# Side-chain changes in a minibinder against a DUF4268 protein

The starting design is an 85-residue helical minibinder, and its target is a DUF4268 domain-containing protein from Bacillota.

Target: MKEAHEEGNSFANVNPSKSNWISGFFGISGFKINCVANFDFAMVELYLGKVKKEENKKAFDMLIRYKDDIEKALGVSLVWSREDDMKTSKISYKLNNVSIKNETDWLQMAKFHAEWSKKFYDVIVPYLRNF

Starting binder: MSKSARKALEELAEKLGMSIEEVIEIFRRTVRKMEEELGLYDPDKPRELSDAEMFMIAYHFLFSGVSSPEELERLVEKFFRSRFQ

Binder helix 3 lies against a target helix, with Ala52, Phe55, Met56, Tyr59 and Phe63 covering a largely hydrophobic stretch from the target's Trp106 to Ala114. The binder's Ser2 and Ser4 hydrogen-bond to target Glu103, while helix 4 reaches target Ile22, Phe25 and Lys32. All structures and binding outcomes here are computed predictions, not measurements.

## F80A

The predicted binding call for F80A is a loss. Neither Phe80 nor its replacement in binder helix 4 touches the target steadily. The pose shifts, and binder Phe63 leaves target Ala110 while other contacts form. The missing ring may have supported the binder's own fold.

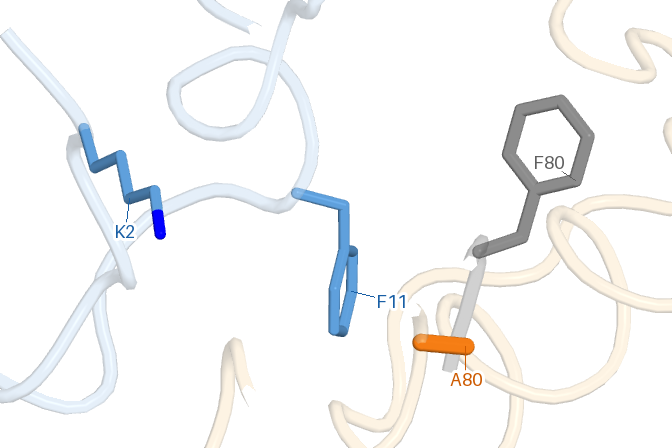
F80A near target Lys2 and Phe11, with the old side chain gray, the new one orange and target residues blue. Here and below, any dashes link polar atoms that lie close in one sampled model; the text follows the consensus of the predictions, so the two can differ.

## I57L + F79V

The I57L + F79V variant is predicted to gain affinity and becomes the running best. Position 57 in helix 3 makes no steady contact either way, and Val79 only grazes target Ile22, where Phe79 packed. The binder shifts, bringing its Leu49 and Glu53 onto target Phe11. The smaller side chain may let it settle differently, but neither change is tested alone.

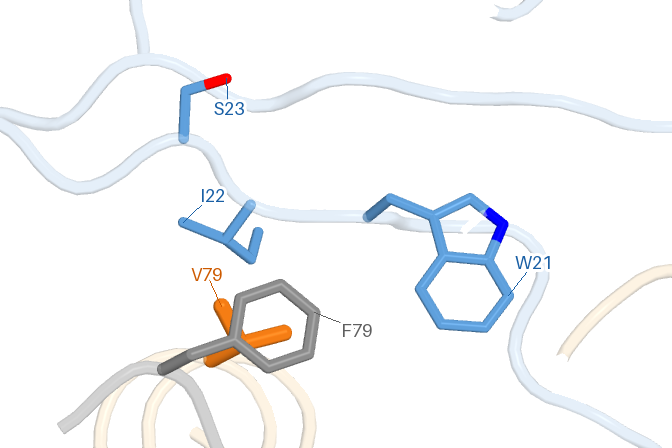
F79V with target Trp21, Ile22 and Ser23.

## V31Y + R47K

Carrying V31Y + R47K, the binder is predicted to bind better, and both changes are kept. Position 31 in helix 2 has no steady target contact before or after. In the loop, Lys47 gives up the packing of Arg47 on target Phe11, as do binder Leu49 and Glu53. These losses do not explain the gain, but they suggest that Phe11 is dispensable.

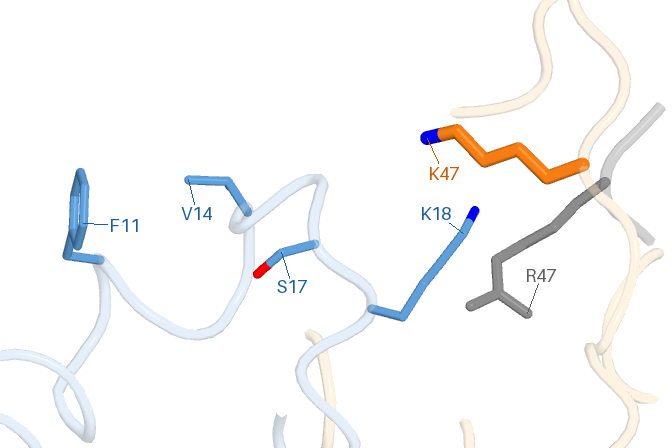
R47K with target Phe11, Val14, Ser17 and Lys18.

## F55Y + H60F

The computed call for F55Y + H60F is a large loss. In helix 3, Tyr55 retains the packing on target Trp106 and Leu107, and Phe60 adds target His113 and Ala114 to the Ile22 contact of His60. However, binder Ser4 loses its backbone hydrogen bond to Glu103 and its packing on Trp106, and binder Tyr59 leaves Ala110. The added bulk may unseat the binder.

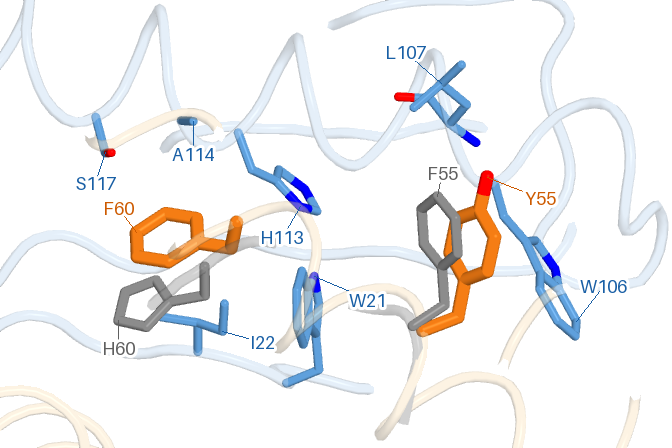
F55Y + H60F with target Ile22, Trp106, Leu107, His113 and Ala114.

## M56F

The M56F variant is expected to gain affinity and becomes the running best. Met56, in helix 3, packs on target Trp106, Met109 and Ala110. Phe56 keeps these and also reaches Ala37, Ile100 and His113, while binder Phe55 gains target Ala110. The broad, rigid ring probably fills this hydrophobic hollow better than flexible methionine does.

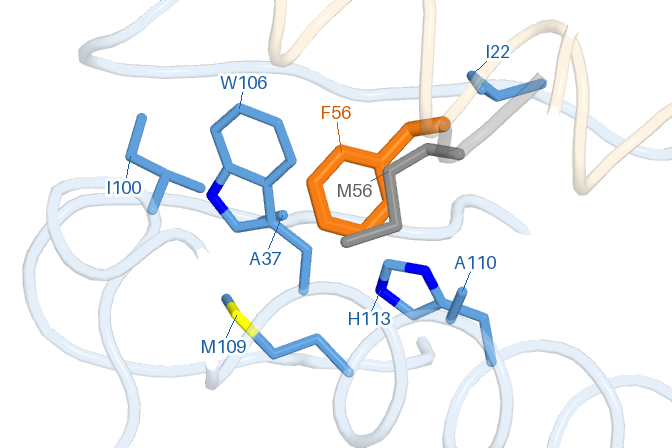
M56F among target Ala37, Ile100, Trp106, Met109, Ala110 and His113.

## Y59N + S82P

With Y59N + S82P, the binder is predicted to bind worse than the running best. Asn59 keeps target Ala110 but loses Leu107, which the tyrosine ring covered. In helix 4, Ser82 hydrogen-bonds to target Ser23 and packs on Phe25, whereas Pro82 lacks the hydroxyl and only brushes Ser23 and Lys32. Binder Arg83 also loses its hydrogen bond to the target's Trp21 backbone. Either change could be responsible.

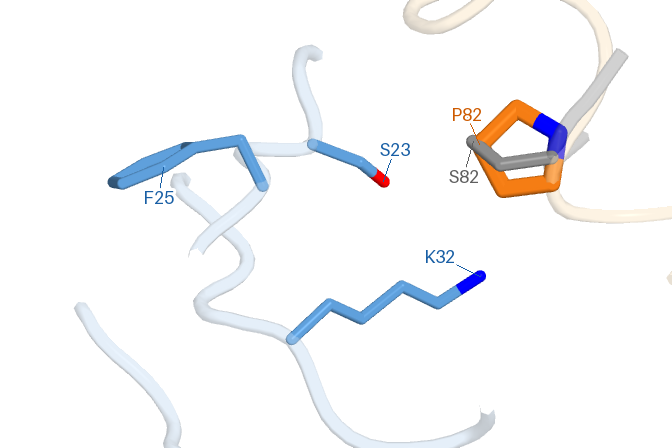
S82P with target Ser23, Phe25 and Lys32.

## L40E + H60F

The modelled call for L40E + H60F is a loss. Loop position 40 makes no steady contact as either residue. The binder adopts a different pose, in which Phe60 trades target Ile22 for Ala37, Ile100, Trp106, Met109 and Ala110. Binder Phe56 fills that hollow in the running best, so the new ring may compete with it.

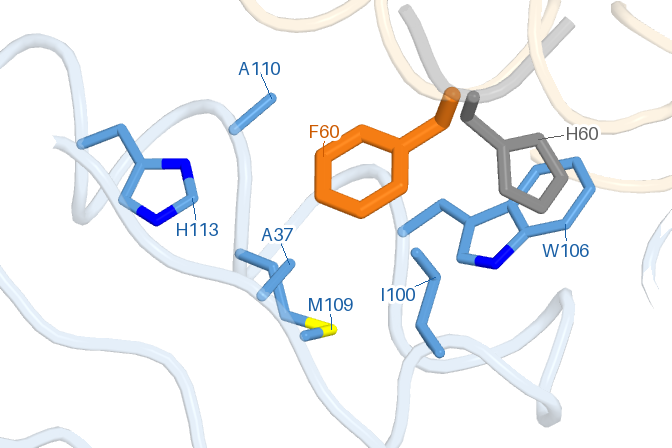
H60F with target Ala37, Ile100, Trp106, Met109 and Ala110, the old binder laid onto the new pose.

## K3R + F56A

The K3R + F56A variant is predicted to lose much of its affinity. No reliable pose emerges, so its contacts cannot be read. Lys3 in helix 1 only grazes target Glu103, whereas Phe56 fills the central hollow. Cutting that ring to a methyl group is the likelier cause.

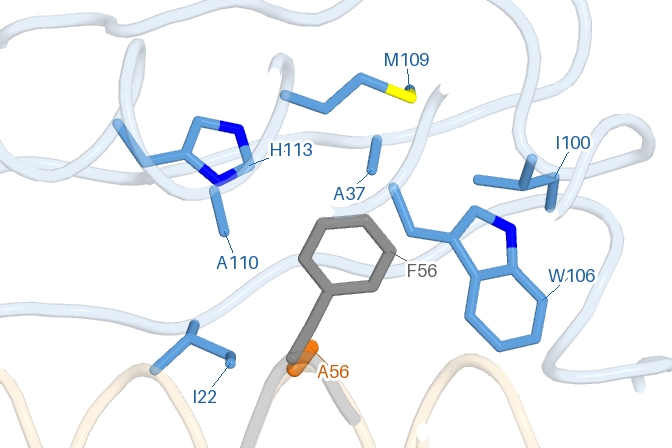
F56A with target Ile100, Trp106, Met109 and His113, the variant laid onto the earlier design's pose.

## A5Y + Y59A

Carrying A5Y + Y59A, the binder is expected to bind far worse. It docks differently, and Tyr5 in helix 1 loses the light touch of Ala5 on target Glu103 and Trp106. Ala59 merely skims target Ile22, where Tyr59 covered Leu107 and Ala110. Losing that cover plausibly matters, though the bulk at position 5 may too.

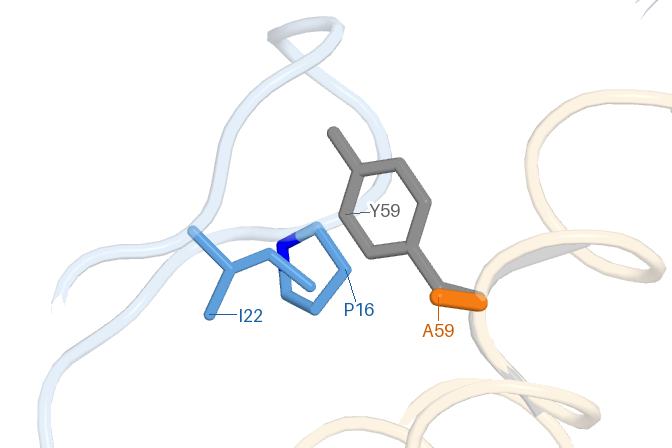
Y59A with target Pro16 and Ile22, the old binder laid onto the new pose.

## A52Y + R83M

The predicted call for A52Y + R83M is a large loss. Tyr52 keeps the alanine's contact with target Trp106 and adds Ile100, which binder Phe56 loses. In helix 4, Met83 packs on target Phe11, but its side chain cannot replace the hydrogen bond from Arg83 to the Trp21 backbone. Crowding and the lost bond may both contribute.

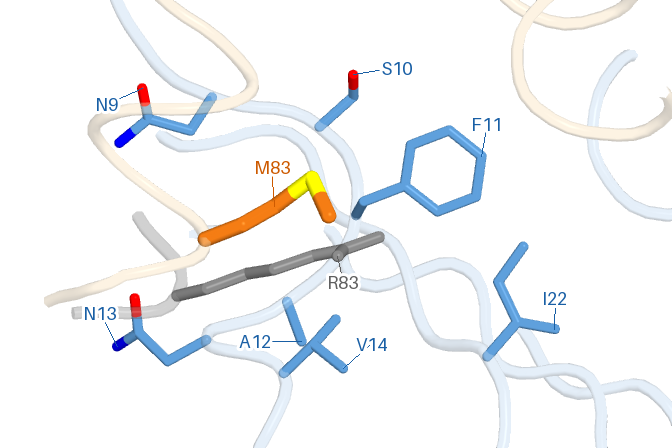
R83M with target Phe11, Val14 and Ile22.

## L38F + F56L

The L38F + F56L variant is predicted to roughly match the running best, which stays unchanged. Position 38 in helix 2 makes no steady contact either way. Leu56 retains only target Met109 and Ala110, while binder Phe63 gains Ala110 and Lys111 in a shifted pose. That packing may offset the smaller side chain and the contacts lost by binder Phe55, Lys78 and Val79.

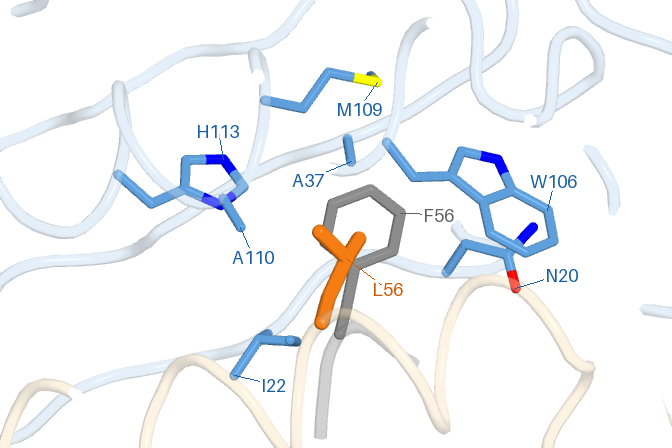
F56L with target Ala37, Trp106, Met109, Ala110 and His113.

## K47Q + F55Y

With K47Q + F55Y, the binder is modelled to bind far worse. Gln47 brushes target Lys18, where Lys47 had no steady contact. Tyr55 stays on target Trp106 and hydrogen-bonds to the Leu107 backbone, but loses the packing on Leu107 and Ala110. Binder Arg83 also loses its bond to Trp21. Both Tyr55 variants fare badly, suggesting that a hydroxyl suits this nonpolar patch poorly.

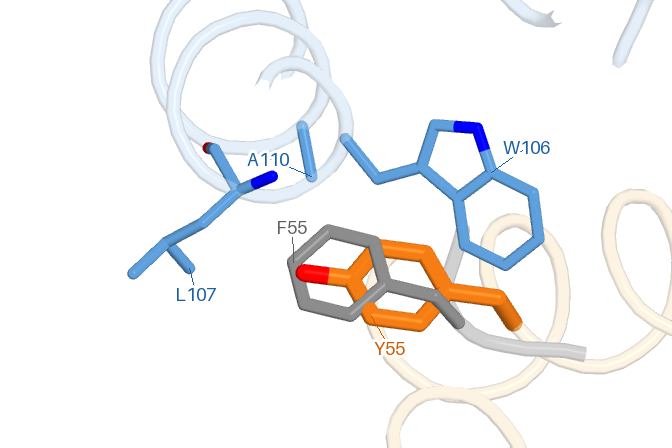
F55Y with target Trp106, Leu107 and Ala110.

## A52L

The computed call for A52L is a loss. Leu52 adds target Asn20 and Ile100 to the alanine's Trp106 contact, but the pose shifts: binder Phe56 leaves Ile100 and Val79 leaves Ile22. As with tyrosine here, extra bulk seems to disturb the seating of helix 3.

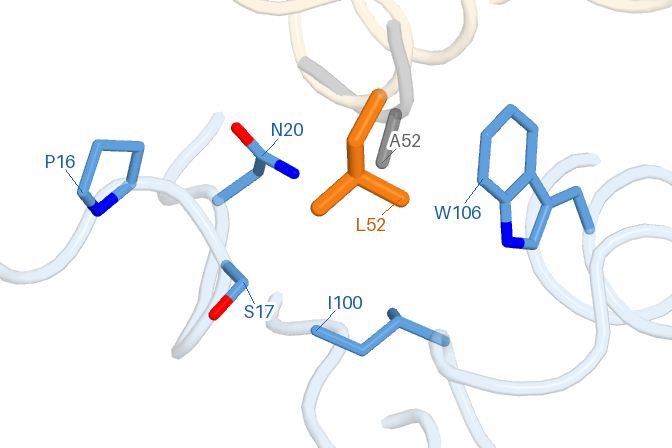
A52L with target Asn20, Ile100 and Trp106.

## A52G + F56M

The A52G + F56M variant is expected to lose affinity. Gly52 lacks the methyl that packed on target Trp106 and may loosen the helix. Met56 gives up target Ala37, Ile100 and His113. Since it reverses an earlier gain, F56M could explain the loss by itself.

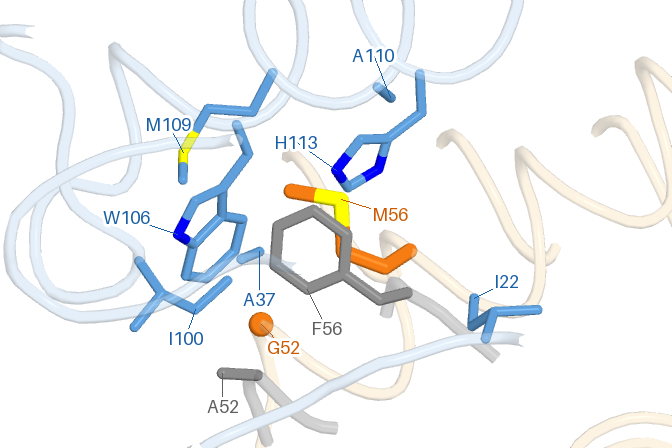
A52G + F56M with target Ala37, Ile100, Trp106 and His113.

## E48I + H60I

Carrying E48I + H60I, the binder is predicted to bind worse. Loop position 48 has no steady contact either way. Ile60 loses the histidine's packing on target Ile22, binder Leu57 leaves Ile22 too, and Arg83 loses its bond to Trp21. Histidine may fit beside this target strand better than the more hydrophobic replacements do.

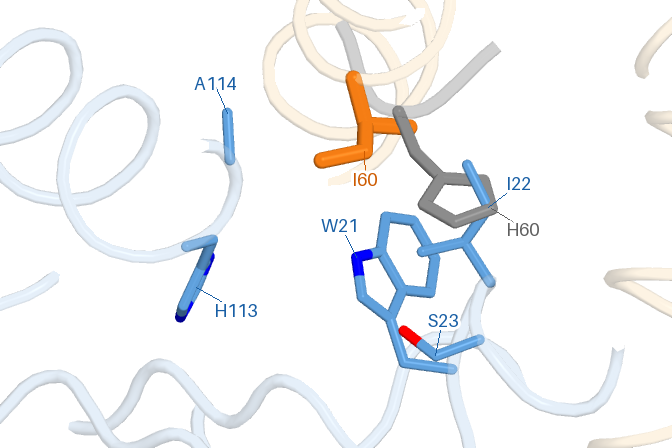
H60I with target Trp21, Ile22, Ser23 and His113.

## E48K

The predicted call for E48K is essentially no change, and it is not kept. Neither residue contacts the target steadily, which may be why this loop tolerates a charge reversal. Binder Phe56 loses target Ile100 as the pose shifts, so that contact alone seems not to be decisive.

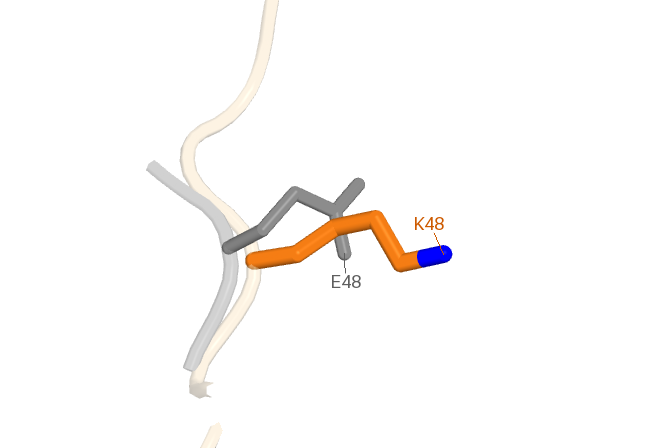
E48K, with no target residue close enough to be drawn.

## R83Y

The R83Y variant is expected to keep about the affinity of the running best, and is not carried forward. Tyr83 preserves the hydrogen bond to the target's Trp21 backbone and also packs on that residue, while binder Glu53 gains target Phe11. The bond appears to matter more than the positive charge.

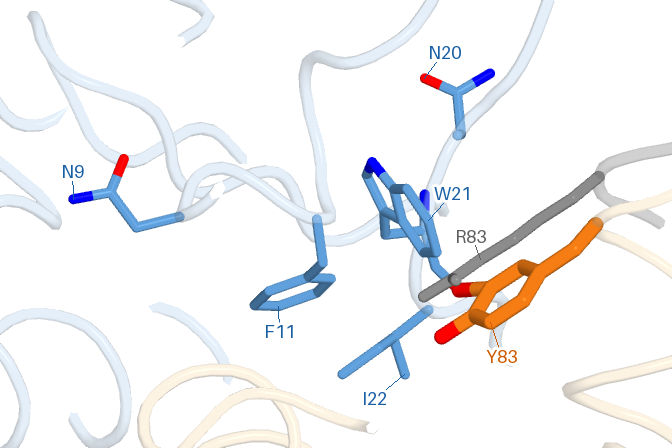
R83Y with target Phe11, Asn20, Trp21 and Ile22.

## The final design

The best design carries V31Y + R47K + M56F + I57L + F79V. It has a confidently modelled interface and is predicted to bind far better than the start.

Final binder: MSKSARKALEELAEKLGMSIEEVIEIFRRTYRKMEEELGLYDPDKPKELSDAEMFFLAYHFLFSGVSSPEELERLVEKVFRSRFQ

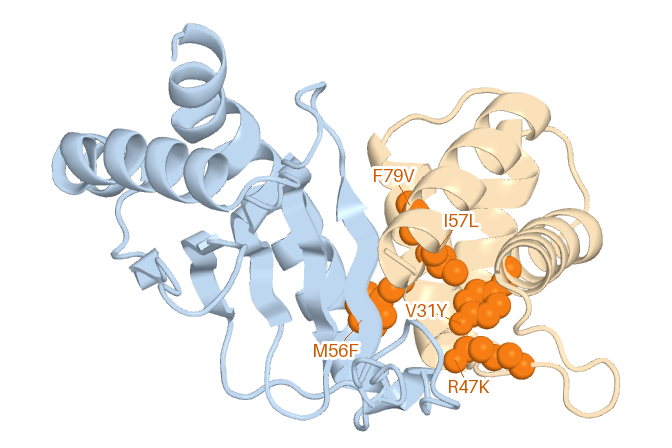
The whole final complex, with the target pale blue, the binder pale orange and the side chains that differ from the start as orange spheres.

## What this target wants

The predictions favor a hydrophobic helix face laid over target Trp106, Leu107, Met109 and Ala110. Binder position 56 needs a sizable nonpolar side chain: phenylalanine beats methionine in the only gain traced to a single change, and leucine holds level alongside L38F. Around it, the predictions favor a small Ala52, a hydroxyl-free Phe55, an aromatic Tyr59 and His60 against target Ile22.

At the edges, the best design keeps hydrogen bonds from binder Ser2 and Ser4 to target Glu103, and from binder Ser82 to target Ser23. Position 83 appears to need a donor for the target's Trp21 backbone, which arginine or tyrosine can supply.

The predictions disfavor bulk at binder position 52 and the removal of Phe80, even though it makes no steady target contact. On the weaker evidence of paired changes, they also disfavor tyrosine at 55, alanine at 56, small side chains at 59, phenylalanine or isoleucine at 60, and proline at 82. A new contact seems to help little if it unseats the packing around it.